# Fitting a minibinder to the strands and loops of a lectin domain

How does a small helical protein grip a surface that mixes nonpolar side chains with exposed backbone and acidic groups? Nonpolar groups gain from being covered, but polar groups that give up water need new hydrogen-bond partners. The target here, a ricin B lectin domain-containing protein from Streptomyces, poses both demands to a 63-residue minibinder.

Target sequence: MFARTARRILTALAATALTGTALAAAPAAADSSQRAVPSGEFIAVSQVTGNYMLPDDTKGNAGTYLQVYPSTAPKGWKTTWRFDRVATSNGRAVYQLQSSAGACASNENGENSIVYLRDCSNRNKDQWWLLEPVPGTDPQDPDYGIVSYRDEDLALTARGEGDTYIDLKRMWGDHPSQRQGWHFYAA

Starting binder: SIRAVFNSMNLDDEQKAFLERFLAERGLDGGDDVDDGLDDATKRRIVKQQHDEFIQALLAAER

In silico complex, binder last:
């Protein structure tokens, strides 16, 4: 019970020129493309390189690895991904990150290693990821770090400057940096 | 600068042409930077917004 006075439904008390703008319910309904954690297929865009997260082949078969090069949208590639929720840990949703081929990103080698795609297994915690907002981004449409559950100080990192690989780098200060920031677009 | 992110993207020729039209529609095709009086955080927000709009335009055009 809080904000209730003579206008539960209505009014900003103080004043306004009121009229239609206050009742434009459009804001809540019009923003379907905002960045919730996607429930379906999405593209992931590195916020330091501007390029898509890609596998090392056309659809992300097991045995390939994550990269951000050679192109933003290479012809014939399946550039979409999916988060599948597989657990809750300390109140936090835990996901697998799956390619179009149904393979899962796996932290096998820890800090400074590239990230392979493997056959998915819900019990394999190498394949468990947490999503953490990047500080300073819009809280209604944040960038996210994709953080290893197994090594929670490591996040998927684009290196920039022509480097093709995504690797696991430490998050200094307990928060993902811009090089570890990803923006998700529903596909 | 506002063009740094766009310059780091690896676009093919058709996508580059699309980017040029996108920038022209926004008055950004002349190479002029965002107002140099803005602080770095504000410039970064503007660049990020333009990049977001470009990605959404690419996705909308790809059908």
């Amino acid at each position: 019970m809080f904000a209730r006075t003579a206008r539960r439904i209505l009014t900003a008390l103080a004043a306004t020129a009121l009229t239609g703008t206050a009742l434009a319910a459009a804001p809540a309904a019009a923003d379907s493309s905002q960045r919730a954690v996607p429930s379906g297929e999405f593209i992931a865009v590195s916020q330091v390189t501007g390029n898509y997260m890609l596998p090392d082949d056309t659809k992300g078969n097991a045995g390939t690895y994550l990269q951000v090069y050679p192109s933003t949208a290479p012809k014939g590639w399946k550039t979409t991904w999916r988060f599948d929720r597989v657990a809750t840990s300390n109140g936090r949703a835990v996901y697998q990150l799956q390619s179009s081929a149904g393979a899962c990103a796996s932290n096998e080698n820890g800090e400074n290693s590239i990230v392979y795609l493997r056959d998915c297994s819900n019990r394999n915690k190498d394949q468990w990821w947490l999503l953490e907002p990047v500080p300073g981004t819009d809280p209604q449409d944040p960038d996210y770090g994709i953080v290893s559950y197994r090594d929670e100080d490591l996040a998927l990192t684009a290196r920039g400057e022509g480097d093709t690989y995504i690797d696991l780098k430490r998050m200094w200060g307990d928060h993902p940096s811009q090089r570890q920031g990803w923006h998700f677009y529903a596909a | 600068s506002i063009r740094a992110v766009f310059n780091s993207m690896n676009l093919d020729d058709e996508q580059k042409a699309f980017l040029e039209r996108f920038l022209a529609e926004r008055g950004l095709d002349g190479g002029d930077d965002v107002d140099d009086g803005l602080d770095d955080a504000t410039k970064r927000r503007i660049v990020k917004q333009q990049h977001d709009e470009f990605i959404q335009a690419l996705l909308a055009a790809e059908r």

All structures, gains, losses and neutral effects described here are computational estimates, not measurements. Each design changes the parent sequence, meaning the best binder so far, and is compared with it.

## Helix 3 and the target's strands

Asp52→His/Leu58→Glu is expected to hurt. In the parent sequence, Asp52 hydrogen-bonds to target Tyr185, while Leu58 has no lasting contact. The variant cannot be placed reliably, leaving the cause unclear, and the starting binder is kept.

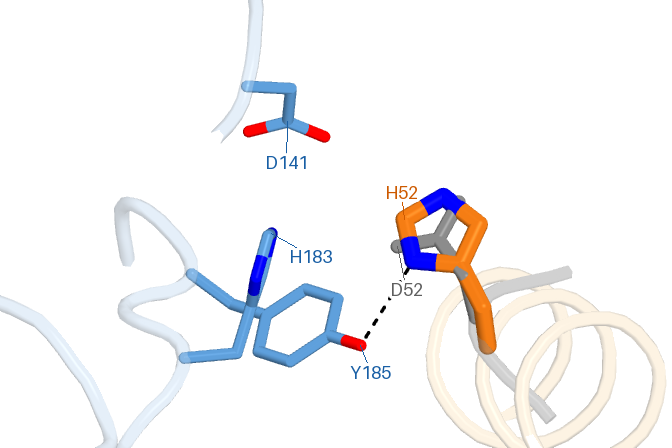
Asp52→His, with the old side chain gray, the new one orange, and target Asp141, His183 and Tyr185 blue. Only one of the repeated predictions is pictured each time, with dashes for its possible hydrogen bonds; the text goes by what most predictions agree on, which may be fewer bonds.

Asp29→Ala/Gln50→Phe/Asp52→His comes out far ahead in the prediction. The binder adopts a different pose, with His52 resting against target Tyr185 in place of the aspartate's hydrogen bond. Binder positions 29 and 50 make no persistent contact before or after. Contact between rings may contribute, but no single change can take the credit. All three enter the parent sequence.

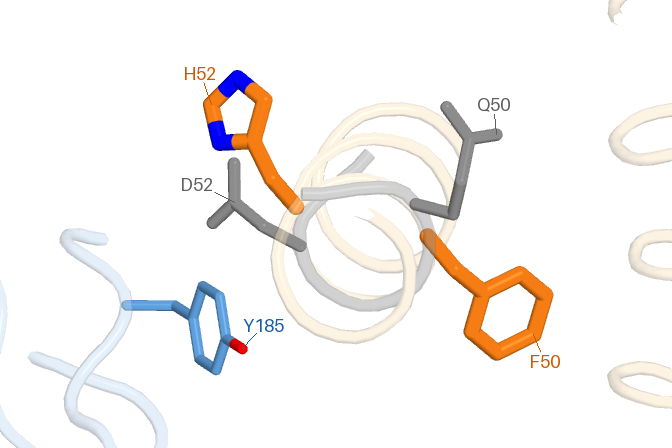
Asp52→His and Gln50→Phe with target Tyr185, the old binder overlaid on the new pose.

His52→Tyr/Leu59→Asn is predicted to be strongly deleterious. The new tyrosine still meets target Tyr185, but asparagine gives up the leucine's contact with target Ala187, perhaps being too polar for that methyl group. Elsewhere, binder Met9 gains contact with target Gly50, and binder Asp12 loses its hydrogen bond to target Ser71.

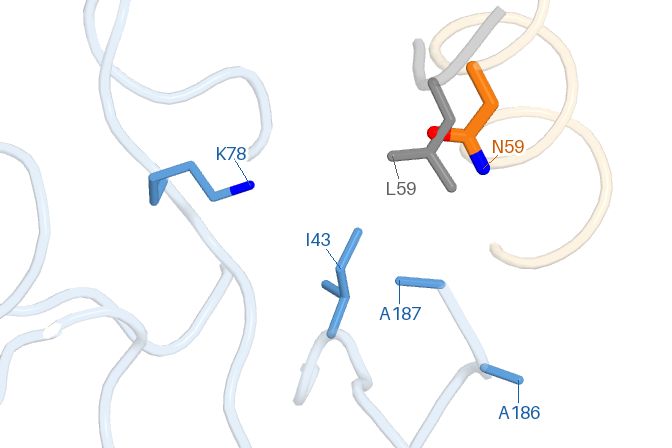
Leu59→Asn with target Ile43, Lys78, Ala186 and Ala187.

## The binder loop and the face of helix 3

Asn10→Gln/Asp12→Arg/Gln15→His is expected to reduce affinity. Binder Asn10 pairs backbone to backbone with target Thr49, whereas Gln10 only grazes target Pro70 and Ser71. Binder position 12 trades hydrogen bonds to target Ser71 and Thr72 for one to the Ala73 backbone, and position 15 moves from target Ser71 to Thr72. With binder Met9 also leaving Thr49, the loop appears less well seated.

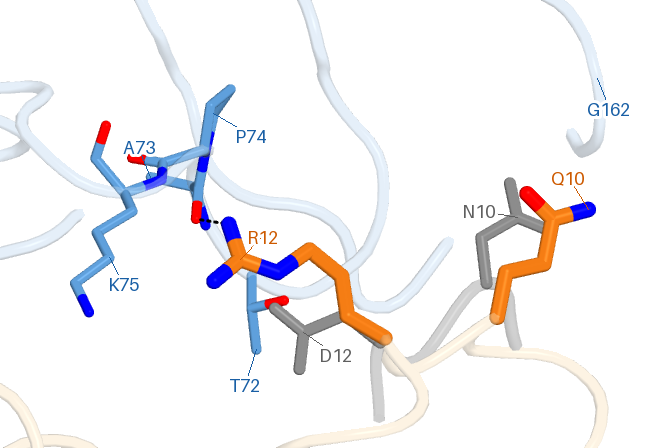
Asp12→Arg and Asn10→Gln with target Thr72, Ala73, Pro74 and Gly162, the old binder overlaid on the new pose.

His51→Phe falls far behind in the prediction. The binder's histidine lies against target Val45, Gly50 and Tyr185, and no dependable pose emerges with phenylalanine. This spot may need the smaller size or the polarity of the imidazole ring.

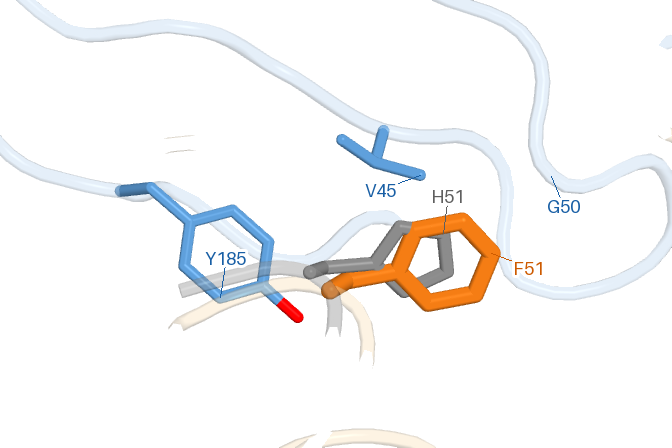
His51→Phe with target Val45, Gly50 and Tyr185.

Phe54→Trp/Ile55→Lys/Leu59→Phe is expected to hurt badly. In the parent sequence, Phe54 touches target Thr72, Ile55 nestles among target Ile43, Tyr52 and Tyr185, and Leu59 meets target Ala187. The variant's placement is uncertain. Burying a charge at position 55 could be costly, although either enlarged neighbour might also interfere.

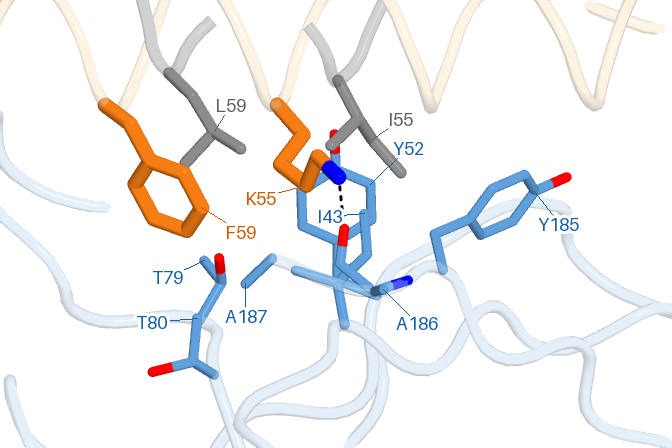
Ile55→Lys and Leu59→Phe with target Ile43, Tyr52, Tyr185 and Ala187.

For Asn10→Glu/Arg44→Phe/Leu59→Arg, the predicted effect is severely deleterious. The original binder residues hold, respectively, the target's Thr49 backbone, its Gly136 backbone and Ala187. Phenylalanine's side chain cannot donate a hydrogen bond, and arginine brings charge to a nonpolar contact, but without a trustworthy pose these remain possible causes only.

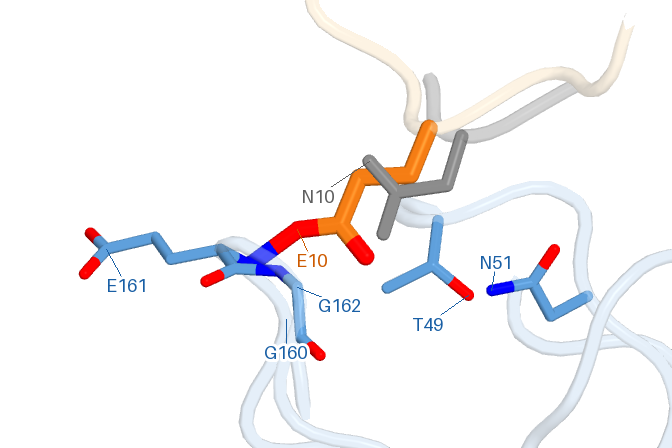
Asn10→Glu with target Thr49, Asn51, Glu161 and Gly162.

Ile55→Trp is expected to reduce affinity sharply. The isoleucine's fit among target Ile43, Tyr52 and Tyr185 gives way to an unresolved arrangement. Tryptophan is also hydrophobic, so its bulk and shape are the likely problem.

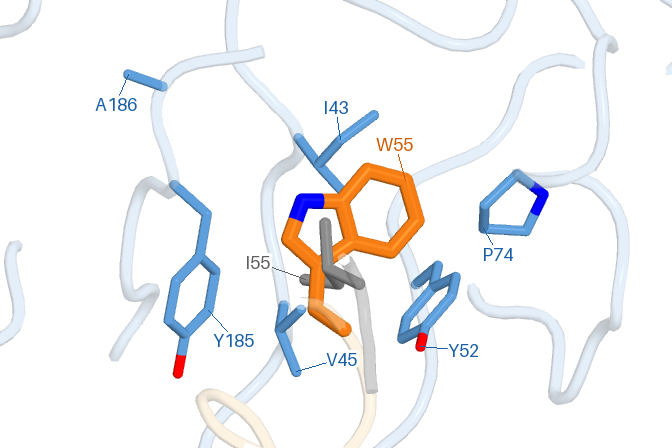
Ile55→Trp with target Ile43, Val45, Tyr52 and Tyr185.

## The binder loop and the polar rim

Asn10→Asp/Leu58→Glu is predicted to be beneficial. Binder Asp10 keeps the backbone pairing with target Thr49 and adds hydrogen bonds to the backbone of target Glu161 and Gly162. A short carboxylate is a good acceptor for backbone NH groups. Binder Glu58 hydrogen-bonds to target Tyr52, which leucine only brushed, so either change could contribute.

Both join the parent sequence. Leu58→Glu and Asp52→His, unfavorable as a pair in the starting binder, are now both present, which suggests that their effects depend on the surrounding sequence and pose.

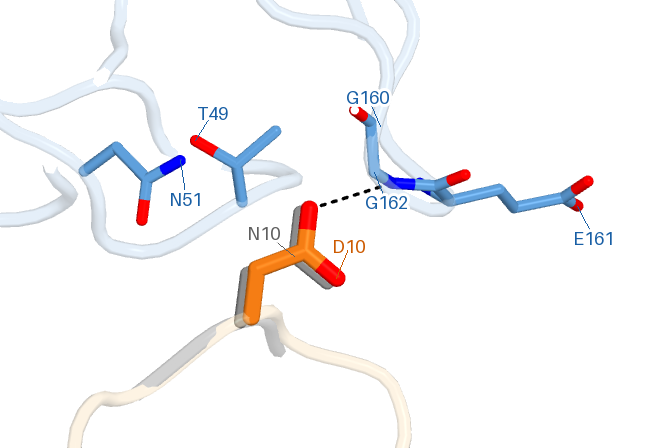
Asn10→Asp with target Thr49, Asn51, Glu161 and Gly162.

Asp10→Leu/Gln15→Glu/Ala17→Glu comes out behind in the prediction. Binder Leu10 leans on target Pro70 and Gly162 but lacks the aspartate's hydrogen bonds, a plausible cost. The pose shifts, and binder position 15 leaves target Gly50 and Thr72 to hydrogen-bond with target Tyr52, which binder Glu58 releases. Binder position 17 still has no stable contact.

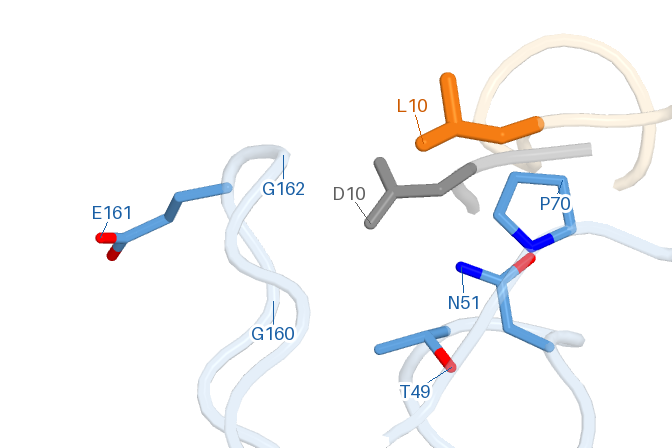
Asp10→Leu with target Thr49, Pro70, Glu161 and Gly162.

Leu11→Asp/Gln15→Ile/Glu58→Gly is expected to hurt greatly. In the parent sequence, Leu11 skims target Thr49 and Gly50, Gln15 hydrogen-bonds to the Gly50 backbone, and Glu58 bonds to target Tyr52. No reliable complex emerges for the variant. Losing those polar side chains may matter, and glycine could also loosen helix 3.

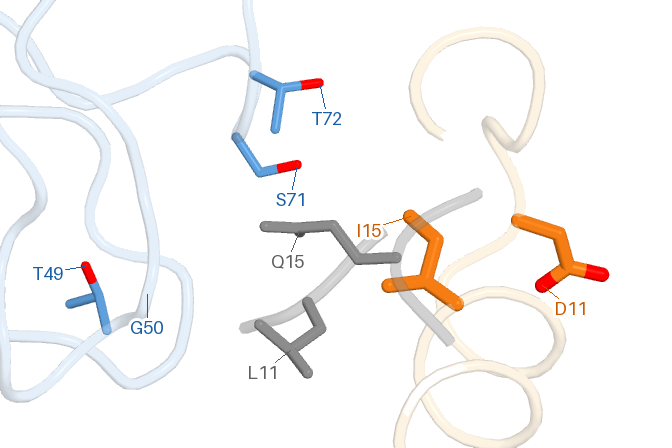
Gln15→Ile and Leu11→Asp with target Thr49, Gly50, Ser71 and Thr72, the variant overlaid on the earlier pose.

Met9→Asn is predicted to be highly deleterious. Methionine rests against target Thr49, while asparagine makes only glancing contacts in a shifted pose. Binder Gln15 gains a hydrogen bond to target Thr72, but binder Asp10 loses its bonds to target Thr49, Glu161 and Gly162. The long nonpolar side chain seems to hold its neighbour in position.

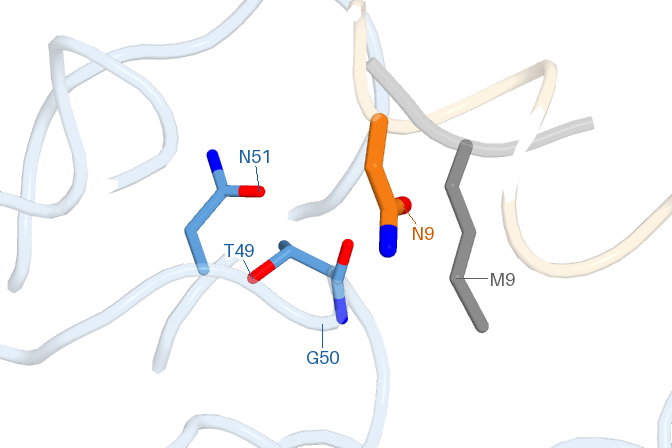
Met9→Asn with target Thr49, Gly50 and Asn51, the old binder overlaid on the new pose.

## Helix 3 and the flanking loops

The prediction puts Asp12→His/His51→Trp far behind. Binder Trp51 keeps the histidine's partners and also reaches target Tyr52, while binder His12 touches target Thr72 without the aspartate's hydrogen bonds to Ser71 and Thr72. Binder Met9 and Gln56 gain contacts, but hydrogen bonds to the target backbone at Gly50, Gly136 and Gly162 disappear. The extra packing apparently cannot repay the polar losses.

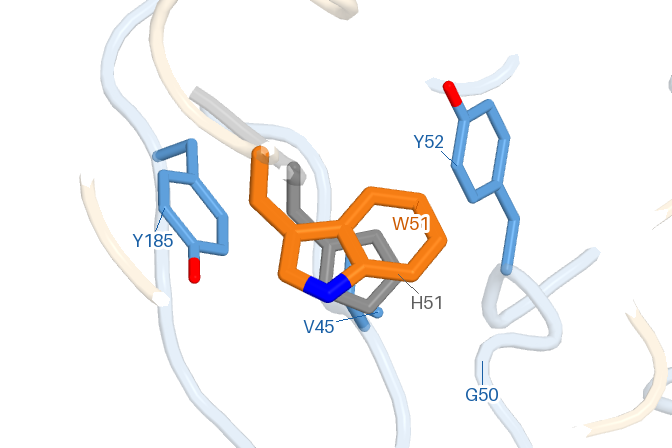
His51→Trp with target Val45, Gly50, Tyr52 and Tyr185.

A large reduction in affinity is expected from Lys48→Glu/Glu58→Lys. Binder Lys48 forms a salt bridge with target Asp143, hydrogen-bonds to the target's Asp141 backbone and lies along its His183. Glutamate there would probably be repelled by the acidic loop. However, the variant has no convincing pose, and it also replaces the binder glutamate that bonds to target Tyr52.

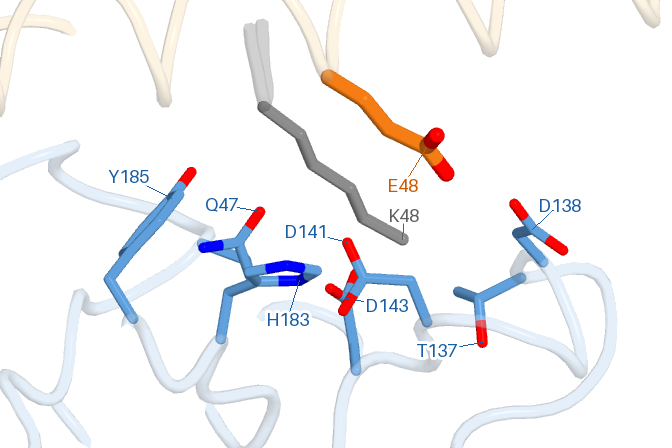
Lys48→Glu with target Asp138, Asp141, Asp143 and His183.

Asp10→His/Leu11→Phe is expected to hurt substantially. Binder His10 retains the backbone pairing with target Thr49, and its backbone also bonds to target Asn51, but the links to target Glu161 and Gly162 vanish. Binder Phe11 meets target Gly50 more fully than leucine did, which seemingly does not compensate.

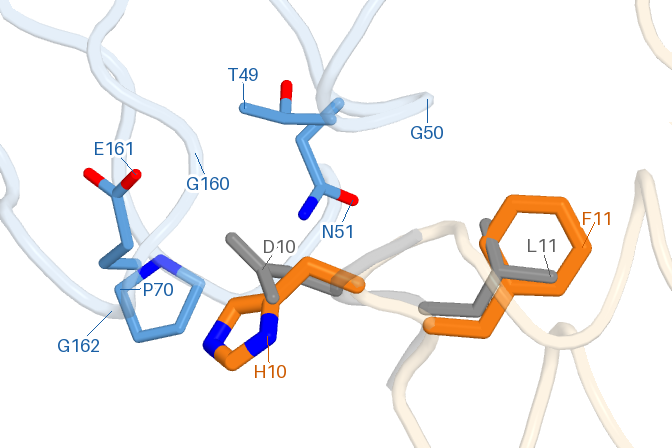
Asp10→His and Leu11→Phe with target Thr49, Gly50, Asn51, Glu161 and Gly162.

Asp10→Gln/Lys48→Asn/His52→Val lands far behind in the prediction. The binder loses the carboxylate that meets target Glu161 and Gly162, the charge that pairs with target Asp143, and the ring beside target Tyr185. The complex cannot be modelled with confidence, and these losses cannot be separated.

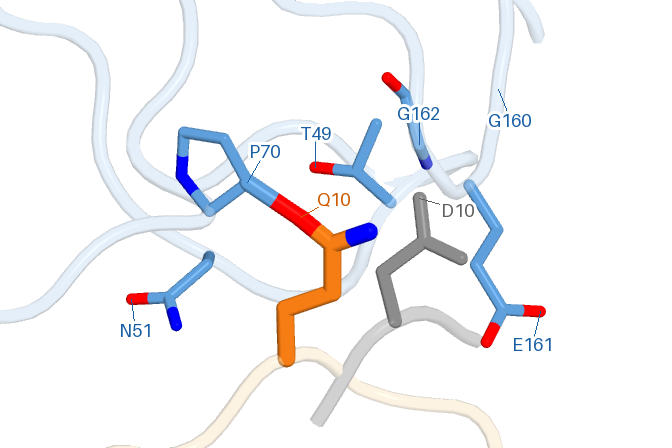
Asp10→Gln with target Thr49, Asn51, Glu161 and Gly162.

Arg44→Gln is expected to enhance affinity, and it is carried into the parent sequence. Both side chains hydrogen-bond to the backbone of target Gly136, so that bond appears not to need a positive charge. The contacts do not explain the gain.

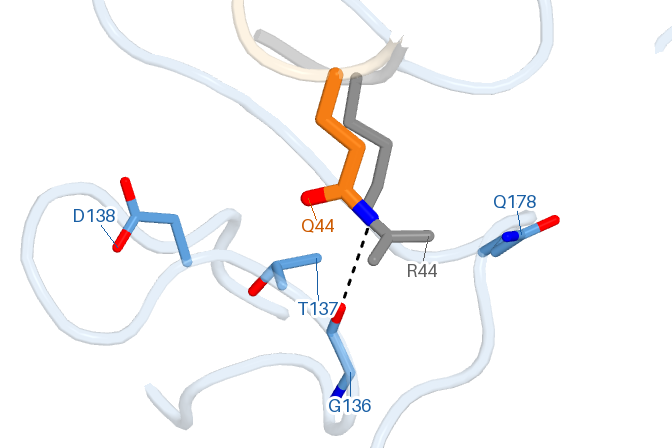
Arg44→Gln with target Gly136, Thr137, Asp138 and Gln178.

Leu11→Phe/Ala24→Arg/His52→Glu is predicted to be roughly neutral, and the parent sequence stays. Binder positions 11 and 52 still touch target Gly50 and Tyr185 respectively, while position 24 remains uninvolved. Binder Asp12 picks up target Pro70, and binder Gln15 exchanges contact with target Thr72 for a hydrogen bond to Asn51. A ring at binder position 52 thus seems dispensable. The tolerance of Phe11 also hints that His10 was the greater burden in their earlier pairing.

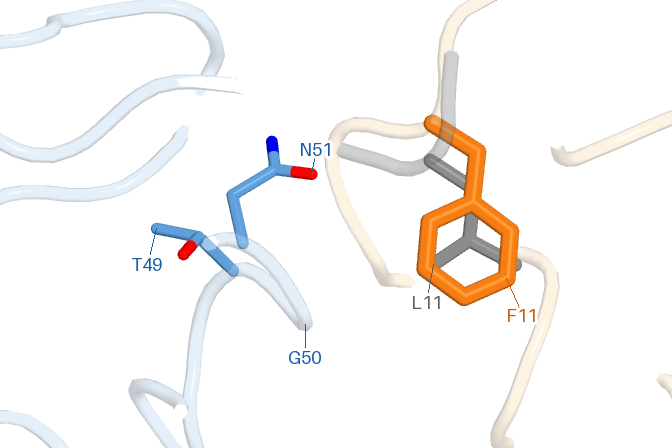
Leu11→Phe with target Thr49, Gly50 and Asn51.

## The whole interface

The best design carries Asn10→Asp/Asp29→Ala/Arg44→Gln/Gln50→Phe/Asp52→His/Leu58→Glu. It comes out far ahead of the starting binder in the prediction, with a confidently modelled interface.

Final binder: SIRAVFNSMDLDDEQKAFLERFLAERGLAGGDDVDDGLDDATKQRIVKQFHHEFIQAELAAER

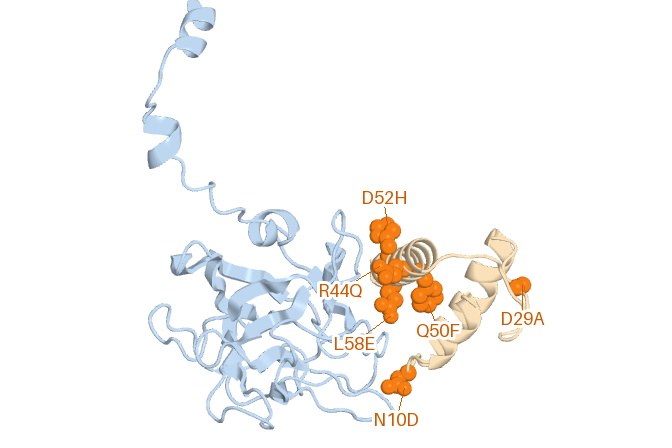
The final complex, with the target pale blue, the binder pale orange and side chains that differ from the start as orange spheres.

Along binder helix 3, the predictions favor moderately sized side chains over the target's strands: His51 against Val45 and Tyr185, and Ile55 among Ile43, Tyr52 and Tyr185. Binder Leu59 extends this contact to target Ala187. Around that patch, they favor a positive Lys48 facing target Asp143, a neutral donor such as Gln44 for the target's Gly136 backbone, and an acceptor such as Glu58 for target Tyr52.

In and beside the binder loop, they favor nonpolar Met9 against target Thr49, a short acidic Asp10 for the target backbone at Glu161 and Gly162, and polar Asp12 and Gln15 for target Thr72 and Gly50. Binder positions 11 and 52 appear more tolerant.

The clearest changes to avoid are phenylalanine at binder position 51, tryptophan at 55 and asparagine at 9, each predicted to be very damaging alone. Combined changes also argue, less directly, against placing charge at 55, removing the positive charge at 48, or putting larger side chains at 10 and 12.